# Reading an antibody interface one step at a time

The target was a helix-turn-helix conjugative transposon-like domain-containing protein from Clostridium, possibly just one domain of it. The binder was an antibody Fv, numbered sequentially along each chain shown. All structures were computed, and computation rather than measurement decided whether an edit helped, hurt or made no difference.

Target sequence: MLKSAKQELQRVVELAKKGDEKAKENIMLRFKPFVKLYVQAVSPVTRHENDLIKVGMLAVLNAIQSYDINKNNFVEYVEGLIKNSFKHAMEK

Starting design: VH: EVQLQQSGAELVRPGASVKLSCTASGFTIADDDMHWVKQRPEQGLEWIGRIDLILADIEYDPSFQGKATITADTSSNTAYLELSSLTSEDTAVYYCTRLITDDDEDVIYWGQGTSVTVSS VL: DIQMTQSPASLSASVGETVTITCRASGNVFYLLAWYQQKQGKSPQLLVYNARRLADGVPSRFSGSGSGTQYSLKINSLQPEDFGSYYCQHFSFRGPLTFGGGTKLEVK

Structure prediction before any mutation:
């Protein structure tokens, strides 16, 4: 049940990595709520909230391209890139 | 409005199993994650695990591996916690809680709790 | 895994006093921290989420602050209904949740 769903997520990530645009869009939509969560946590009332969402979504896209199945869990990898992106954006 | 309605109190014998339910309204569990938390009498809060149907992920605290099984049924909008091989250490109140949401509501909701008493 | 160290474990105070409860995380939690009040026999009630945001209906005498690894809950001008237990909680979108050990706030 959840095992086959994990395999399906991994398949979609691999398609996205190969350039499948629908697969990229699928991954982006799945992670958008998590990006919004981190944006709310770090800048809950800011005029730059939409900019931070954009930064976080770019981190998801970069994660698809840079992800190495042999080194990382994809969800953990995405979380790390999002956090790093927000650390840089907040230093401005 | 978001609500988490949990099943009723359980009185069970050592060695038995119990399956607790948490039914969501105001959101769809397929679009969010659900956590289970244990609180023994006069003790703090212990995380048991979570189920996330968006990311196809389920995770348990190591101390609950083999003790707890978390499942969900999207058609009934219900998450479940099954506890096996019950002992007196499993006597506790068990909560479900929701931690990921859109930004138009409070981000954290708790069920009312289910009391489980393991008694010989 | 992130560990949360909450202090003090117990606190005695009088109505009208200001108290502060602290949570230290073993690593950066990026404001993903909540504070709860729990009355005996009840489920935890959210006070503060995302470290600094007051939940709906929570009196303004409650406030949360902090960043990185250190966070605090402040209660200005304690009221009789504020006595009870308080917990901090960290979460991430992949889990787990981590709870502080709790602070029992008692009337002096």
């Amino acid at each position: 049940m959840l095992k086959s769903a994990k395999q399906e997520l991994q398949r979609v990530v691999e398609l996205a990595k190969k350039g499948d645009e629908k697969a990229k869009e699928n991954i982006m939509l799945r992670f958008k709520p998590f990006v919004k969560l981190y944006v709310q946590a770090v800048s809950p009332v800011t005029r730059h909230e939409n900019d931070l969402i954009k930064v976080g979504m770019l981190a998801v896209l970069n994660a698809i391209q840079s992800y190495d199945i042999n080194k990382n869990n994809f969800v953990e990898y995405v979380e790390g890139l999002i956090k790093n992106s927000f650390k840089h954006a907040m230093e401005k | 409005e978001v609500q988490l309605q949990q099943s009723g109190a359980e009185l069970v014998r050592p060695g038995a199993s119990v399956k607790l339910s948490c039914t969501a309204s105001g959101f769809t569990i397929a679009d969010d994650d659900m956590h289970w938390v244990k609180q023994r009498p006069e003790q703090g809060l212990e995380w048991i695990g979570r189920i996330d149907l968006i990311l196809a992920d389920i995770e348990y605290d190591p101390s609950f591996q083999g003790k707890a099984t978390i499942t969900a049924d999207t058609s009934s909008n219900t998450a479940y916690l099954e506890l096996s091989s019950l002992t007196s250490e499993d006597t506790a109140v068990y909560y479900c809680t929701r931690l990921i949401t859109d930004d138009d509501e409070d981000v954290i909701y708790w069920g009312q709790g289910t009391s489980v008493t393991v008694s010989s | 895994d992130i560990q949360m160290t909450q202090s003090p474990a117990s606190l005695s105070a009088s109505v009208g006093e200001t108290v502060t409860i602290t949570c230290r995380a073993s690593g950066n939690v990026f404001y993903l921290l909540a504070w709860y009040q729990q009355k005996q026999g009840k489920s935890p009630q959210l006070l503060v989420y995302n470290a600094r945001r007051l939940a709906d209906g929570v009196p303004s005498r409650f406030s949360g602050s902090g960043s990185g690894t250190q966070y605090s809950l402040k209660i200005n001008s304690l009221q009789p209904e504020d006595f009870g237990s308080y917990y901090c909680q960290h979460f991430s979108f992949r889990g787990p949740l981590t709870f502080g050990g709790g602070t029992k706030l008692e009337v002096k």

The starting design sat on a mostly helical surface. Heavy-chain CDR-H2 covered target L2, A5, K6 and R30, with heavy-chain L55 against hydrophobic target F31, F34 and V75. Heavy-chain I100 and light-chain L32 and F91 gathered around target L37. Light-chain CDR-L1 and CDR-L2 met the target near A41, while light-chain R94 formed a salt bridge with target E76.

Each step edited the best design so far, called the reference, and was compared with it. The starting design was the first reference.

## 1. Heavy-chain L55→I / light-chain Y31→L

This pair was predicted to bind worse. Heavy-chain L55 had rested on target F31, F34 and V75, and light-chain Y31 on target A41, V42 and M90. Isoleucine branches nearer the backbone than leucine, while leucine lacks tyrosine's ring and hydroxyl. Either change might have spoiled the fit, but the variant had no reliable pose to inspect.

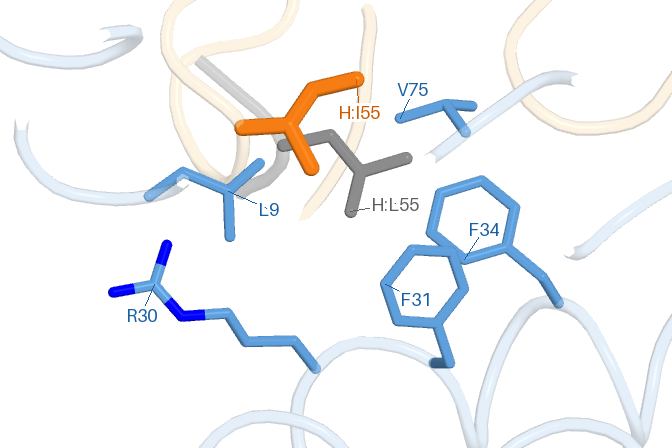
Heavy-chain L55→I, laid onto the reference pose near target F31, F34 and V75, with the old side chain gray, the new one orange and target residues blue. The close-ups each come from a single predicted structure, whose polar contacts are dashed; some don't hold up in repeat predictions, and the text doesn't count them.

## 2. Light-chain F30→D

This edit left predicted binding about unchanged. In CDR-L1, phenylalanine had lain against target K83, whereas aspartate only grazed target Y38, A41, V42 and K83. Light-chain N50 picked up contact with target Q40. The ring appeared dispensable in this setting, but the edit brought no gain and was not kept.

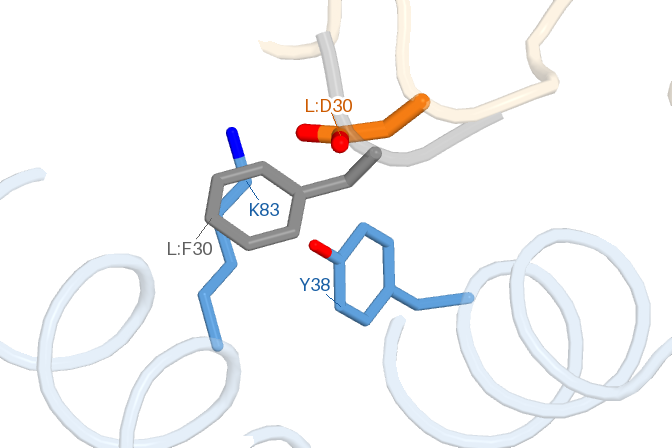
Light-chain F30→D with target Y38 and K83.

## 3. Light-chain R52→Q / F91→N

The variant was inferior by the score. Light-chain R52 had hydrogen-bonded to the backbone of target A41 and leaned on target P44, while light-chain F91 had covered target L37. Glutamine has less reach than arginine, and asparagine is a poor partner for leucine. Both were plausible costs, though no placement was trustworthy and neither edit was isolated.

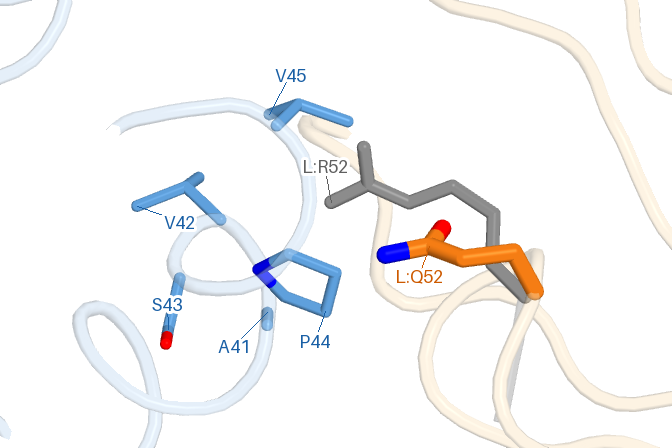
Light-chain R52→Q beside target residues A41 to V45.

## 4. Light-chain R52→E

This single edit was expected to reduce affinity, and the complex could not be modelled with confidence. Arginine can donate a hydrogen bond to a backbone carbonyl, whereas charged glutamate cannot. Losing that bond to target A41, perhaps along with the packing on target P44, was a likely explanation.

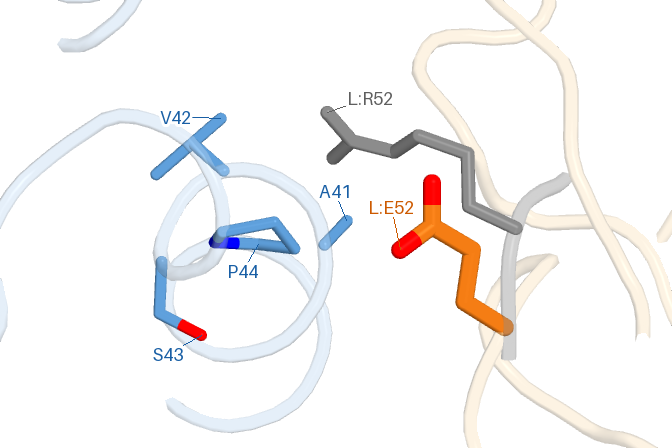
Light-chain R52→E beside target residues A41 to P44.

## 5. Light-chain N50→Q / R53→I

Predicted binding was worse with these two CDR-L2 edits, and the pose became uncertain. Light-chain N50 had sat against target A41, while light-chain R53 only brushed target Q40, P44 and V45. The longer amide may have crowded the contact, or isoleucine may have suited this partly polar edge poorly. The reference remained the starting design.

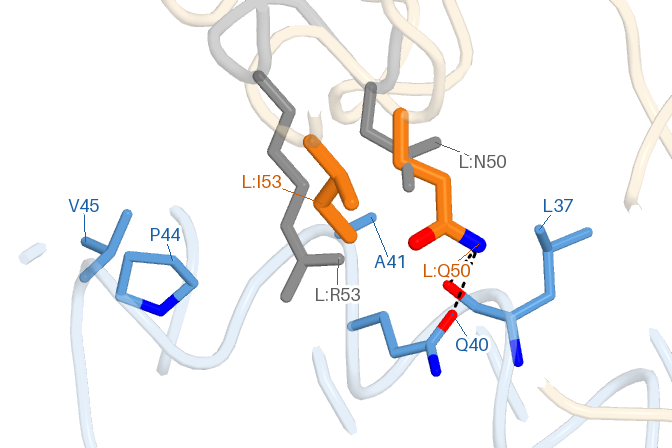
Light-chain N50→Q / R53→I with target L37, Q40, A41, P44 and V45.

## 6. Heavy-chain L99→D / light-chain F30→K / Y31→H

Together these edits were inferior by the score and gave no dependable pose. Heavy-chain L99 had made no steady target contact, but a charge there could have disturbed CDR-H3. Lysine at light-chain position 30 risked repulsion from target K83, and histidine at light-chain position 31 offered less hydrophobic surface to target A41, V42 and M90. These possibilities could not be separated.

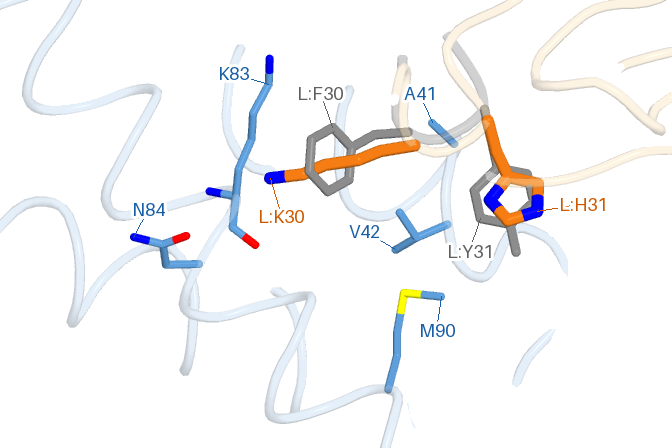
Light-chain F30→K / Y31→H, laid onto the reference pose near target A41, V42, K83 and M90.

## 7. Heavy-chain I58→L / I100→Y / light-chain S92→D

This combination was predicted to bind better and became the reference. Heavy-chain L58 kept isoleucine's contact with target L2. In CDR-H3, heavy-chain I100 had touched target L37, whereas the tyrosine met target F34, pairing aromatic side chains.

In CDR-L3, light-chain S92 had hardly reached target Y38 and E79. Aspartate there hydrogen-bonded to target Y38 and formed a salt bridge with target K83, although it also approached the like charge of target E79. These polar bonds were an appealing explanation, but this step could not divide the credit.

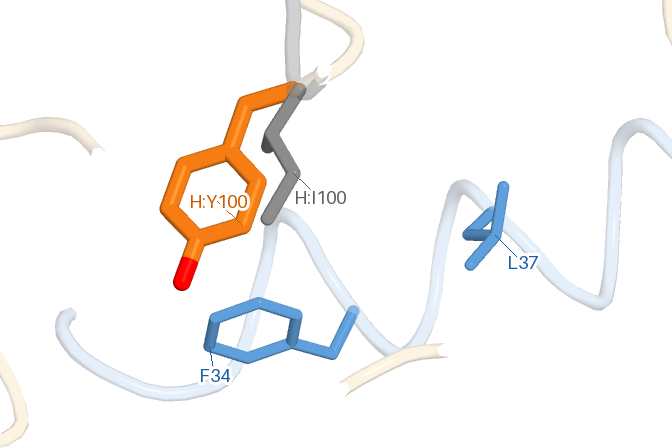
Heavy-chain I100→Y with target F34 and L37.

## 8. Heavy-chain L58→V / T101→I / light-chain Y31→I

These edits were expected to reduce affinity sharply. In the new reference, heavy-chain L58 touched target L2, and heavy-chain T101 skimmed target P33. Light-chain Y31 lay against target A41 and K92, hydrogen-bonding to the latter's backbone. Valine shortened one contact residue, and isoleucine could not supply tyrosine's hydroxyl. Without a credible pose, the cause remained open.

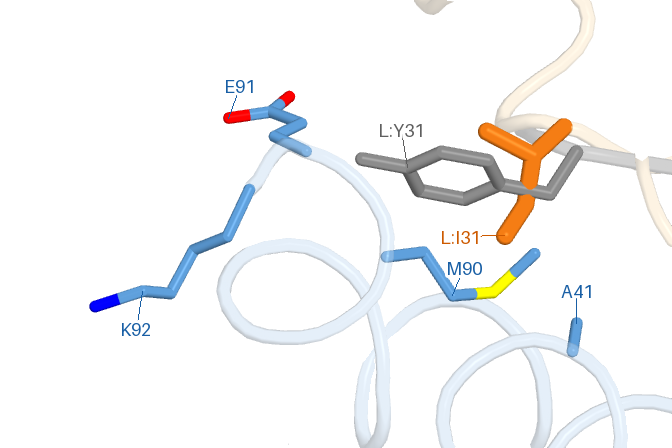
Light-chain Y31→I, laid onto the reference pose near target A41, M90, E91 and K92.

## 9. Light-chain D92→V

This variant was predicted to bind worse and could not be placed reliably. Valine could make neither the hydrogen bond to target Y38 nor the salt bridge with target K83. Those bonds were probably worth more than any relief from repulsion by target E79. This supported keeping aspartate, without showing that it explained the whole gain in step 7.

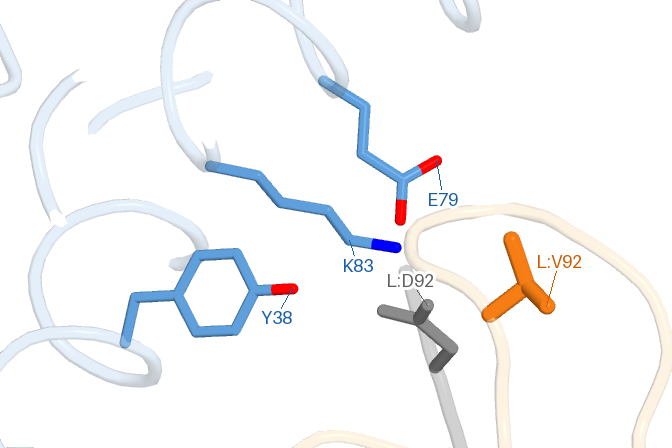
Light-chain D92→V with target Y38, E79 and K83.

## 10. Heavy-chain Y100→F / light-chain F93→P

The pair was inferior by the score. Heavy-chain Y100 had rested on target F34, but phenylalanine made only glancing contact with target L37. Light-chain F93 had spanned target F31, F34, V75 and E79, whereas proline touched target F34, L37 and Y38. Light-chain R94 also lost its salt bridge with target E76. Proline restricts the backbone and may have reshaped CDR-L3, though the missing tyrosine hydroxyl could also have mattered.

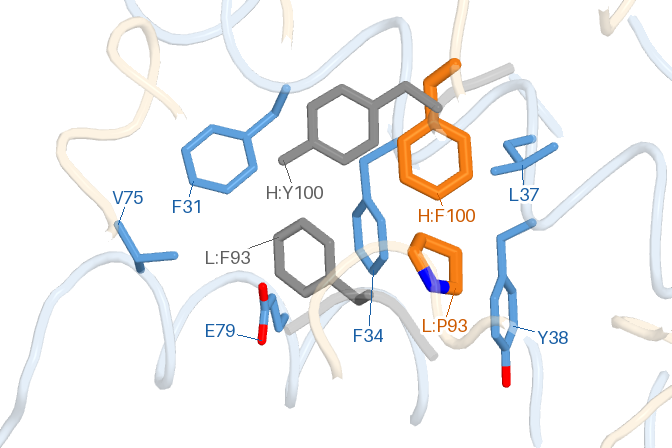
Heavy-chain Y100→F / light-chain F93→P with target F31, F34, L37, Y38, V75 and E79.

## 11. Heavy-chain D57→W

Tryptophan here was expected to reduce affinity, and it left the binding geometry unresolved. Heavy-chain D57 had paired with target K6 at the start, but in this reference it merely grazed target L2. Such slight contact did not explain the result. The bulky ring may have crowded CDR-H2 or changed its shape.

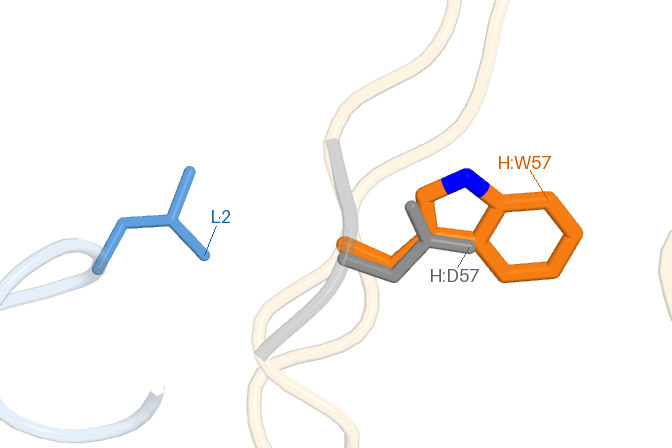
Heavy-chain D57→W with target L2.

## 12. Heavy-chain L55→V / light-chain R52→I

This variant was predicted to bind far worse, with no convincing pose. Valine had less reach than leucine toward target F31, F34 and V75, and isoleucine could not replace arginine's hydrogen bond to the backbone of target A41. The result agreed with steps 1, 3 and 4, although heavy-chain L55 had still not been changed alone.

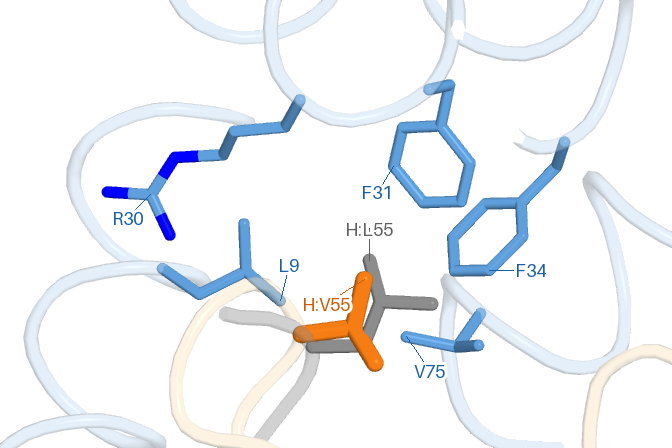
Heavy-chain L55→V with target L9, R30, F31, F34 and V75.

## 13. Light-chain R94→M

The edit was inferior by the score, and the modelled placement was doubtful. In CDR-L3, arginine had lain along target V75 and E79 and formed salt bridges with target E76 and E79. Methionine retained a long, flexible side chain but no charge, suggesting that this acidic patch favored a positive partner.

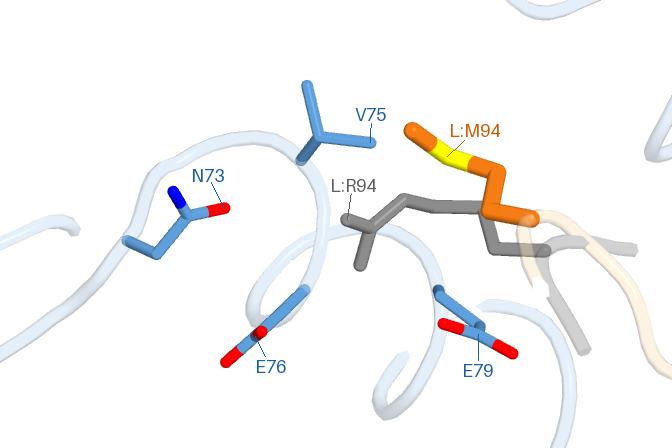
Light-chain R94→M, laid onto the reference pose near target N73, V75, E76 and E79.

## 14. Light-chain Y31→W / F93→Y

These aromatic swaps were predicted to bind worse and yielded no firm pose. Tryptophan replaced the tyrosine that reached target A41 and the backbone of target K92. At light-chain position 93, a hydroxyl was added to a ring lying against target F31, F34, V75 and E79. Extra bulk or a buried polar group might have been responsible. The design from step 7 remained the reference.

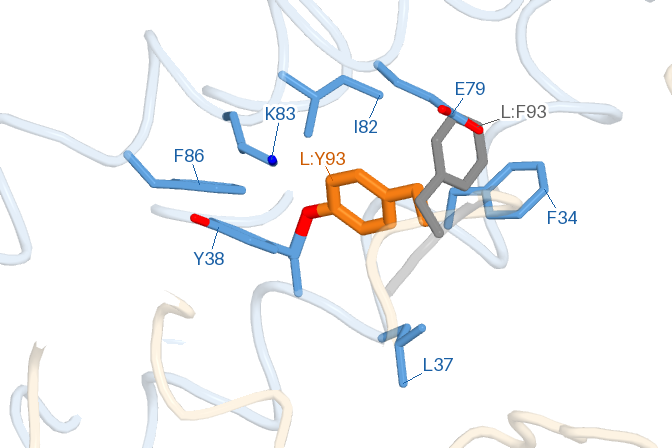
Light-chain F93→Y with target F34, L37, Y38, E79 and K83.

## 15. Heavy-chain D103→R

This charge reversal in CDR-H3 was expected to enhance affinity and was carried forward. Both aspartate and arginine only brushed target K36, so local contacts did not explain the gain. Elsewhere, light-chain R53 gained a hydrogen bond to the backbone of target V45, and light-chain R94 lost its salt bridge with target E76. The effect may have been indirect, through a small shift in how the antibody sat.

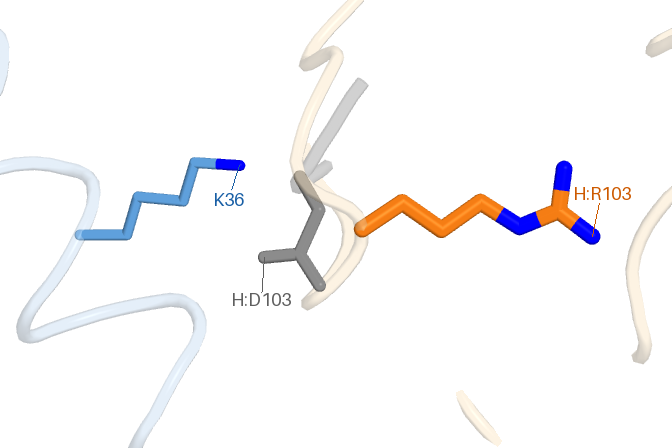
Heavy-chain D103→R with target K36.

## 16. Light-chain F30→D

On this reference, the edit from step 2 was predicted to bind worse and was dropped. Phenylalanine now lay on target M90 and E91, while aspartate instead touched and hydrogen-bonded to target Y38. Light-chain R94 gained contact with target E79. However, heavy-chain L55 lost target F34, light-chain N50 lost target Q40, and light-chain R53 lost its bond to the backbone of target V45. The ring's value apparently depended on its surroundings, which had changed since step 2.

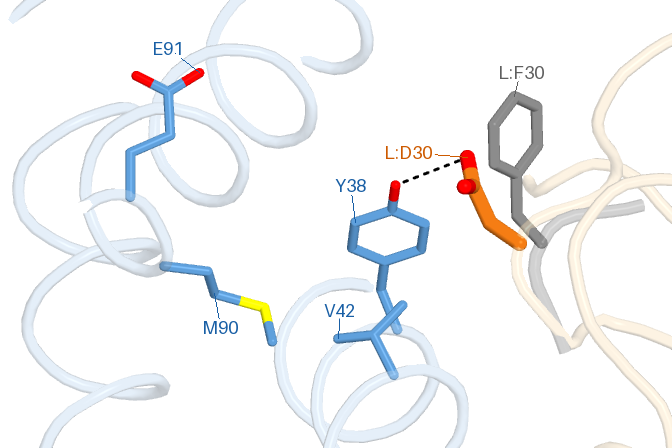
Light-chain F30→D with target Y38, V42, M90 and E91.

## 17. Heavy-chain I54→N / D102→T

This pair was superior by the score and became the reference. Heavy-chain N54 kept isoleucine's packing and backbone hydrogen bond with target R30, and added a hydrogen bond to that residue's backbone, as an amide side chain can. Heavy-chain D102 had scarcely touched target K32 and P33, whereas threonine settled against target L29 and P33, which plausibly suited its methyl group and lack of charge. Heavy-chain L53 also gained contact with target L2. Either edit, or both, could have produced the gain.

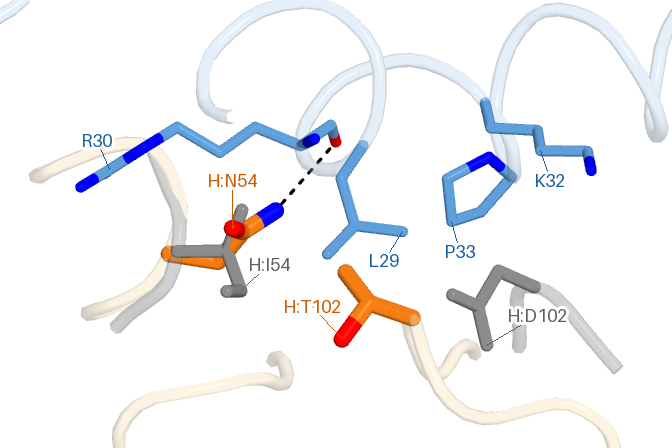
Heavy-chain I54→N / D102→T with target L29, R30, K32 and P33.

## The resulting design

The best design came from step 17 and carried heavy-chain I54→N / I58→L / I100→Y / D102→T / D103→R and light-chain S92→D. It was predicted to bind far better than the start, although its interface was modelled with only moderate confidence.

Final design: VH: EVQLQQSGAELVRPGASVKLSCTASGFTIADDDMHWVKQRPEQGLEWIGRIDLNLADLEYDPSFQGKATITADTSSNTAYLELSSLTSEDTAVYYCTRLYTTRDEDVIYWGQGTSVTVSS VL: DIQMTQSPASLSASVGETVTITCRASGNVFYLLAWYQQKQGKSPQLLVYNARRLADGVPSRFSGSGSGTQYSLKINSLQPEDFGSYYCQHFDFRGPLTFGGGTKLEVK

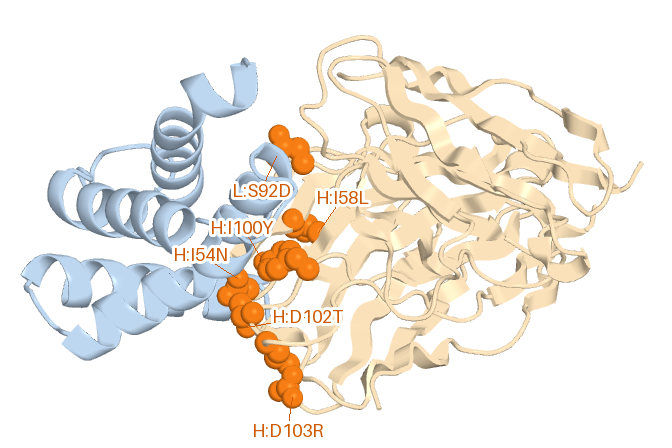
The whole final complex, with the target pale blue, the binder pale orange and side chains that differ from the start as orange spheres.

## What this target wants from a binder

The predictions favored hydrophobic packing bordered by well-matched polar groups. In the final model, heavy-chain L55 and light-chain F93 covered target F31, V75 and F34 between them. Light-chain L32 met target L37, light-chain Y31 met target A41, and light-chain F30 lay on target M90 and E91. Heavy-chain L53 and L58 covered target L2, while heavy-chain Y100 and T102 met target P33 and heavy-chain N54 bonded to target R30. Evidence for most of these choices came from contacts or combined edits.

Single edits gave firmer support to light-chain R52 as a donor to the backbone of target A41, light-chain D92 as an acid beside target Y38 and K83, and light-chain R94 as a positive charge near target E79. They also favored arginine over aspartate at heavy-chain position 103, for no clear local reason.

The predictions argued against glutamate at light-chain position 52, hydrophobic replacements for light-chain D92 or R94, tryptophan at heavy-chain position 57 and, in the later setting, aspartate at light-chain position 30. Every variant that replaced heavy-chain L55 or light-chain Y31 or F93 also fared worse, always alongside other edits, so keeping those side chains was the more cautious choice.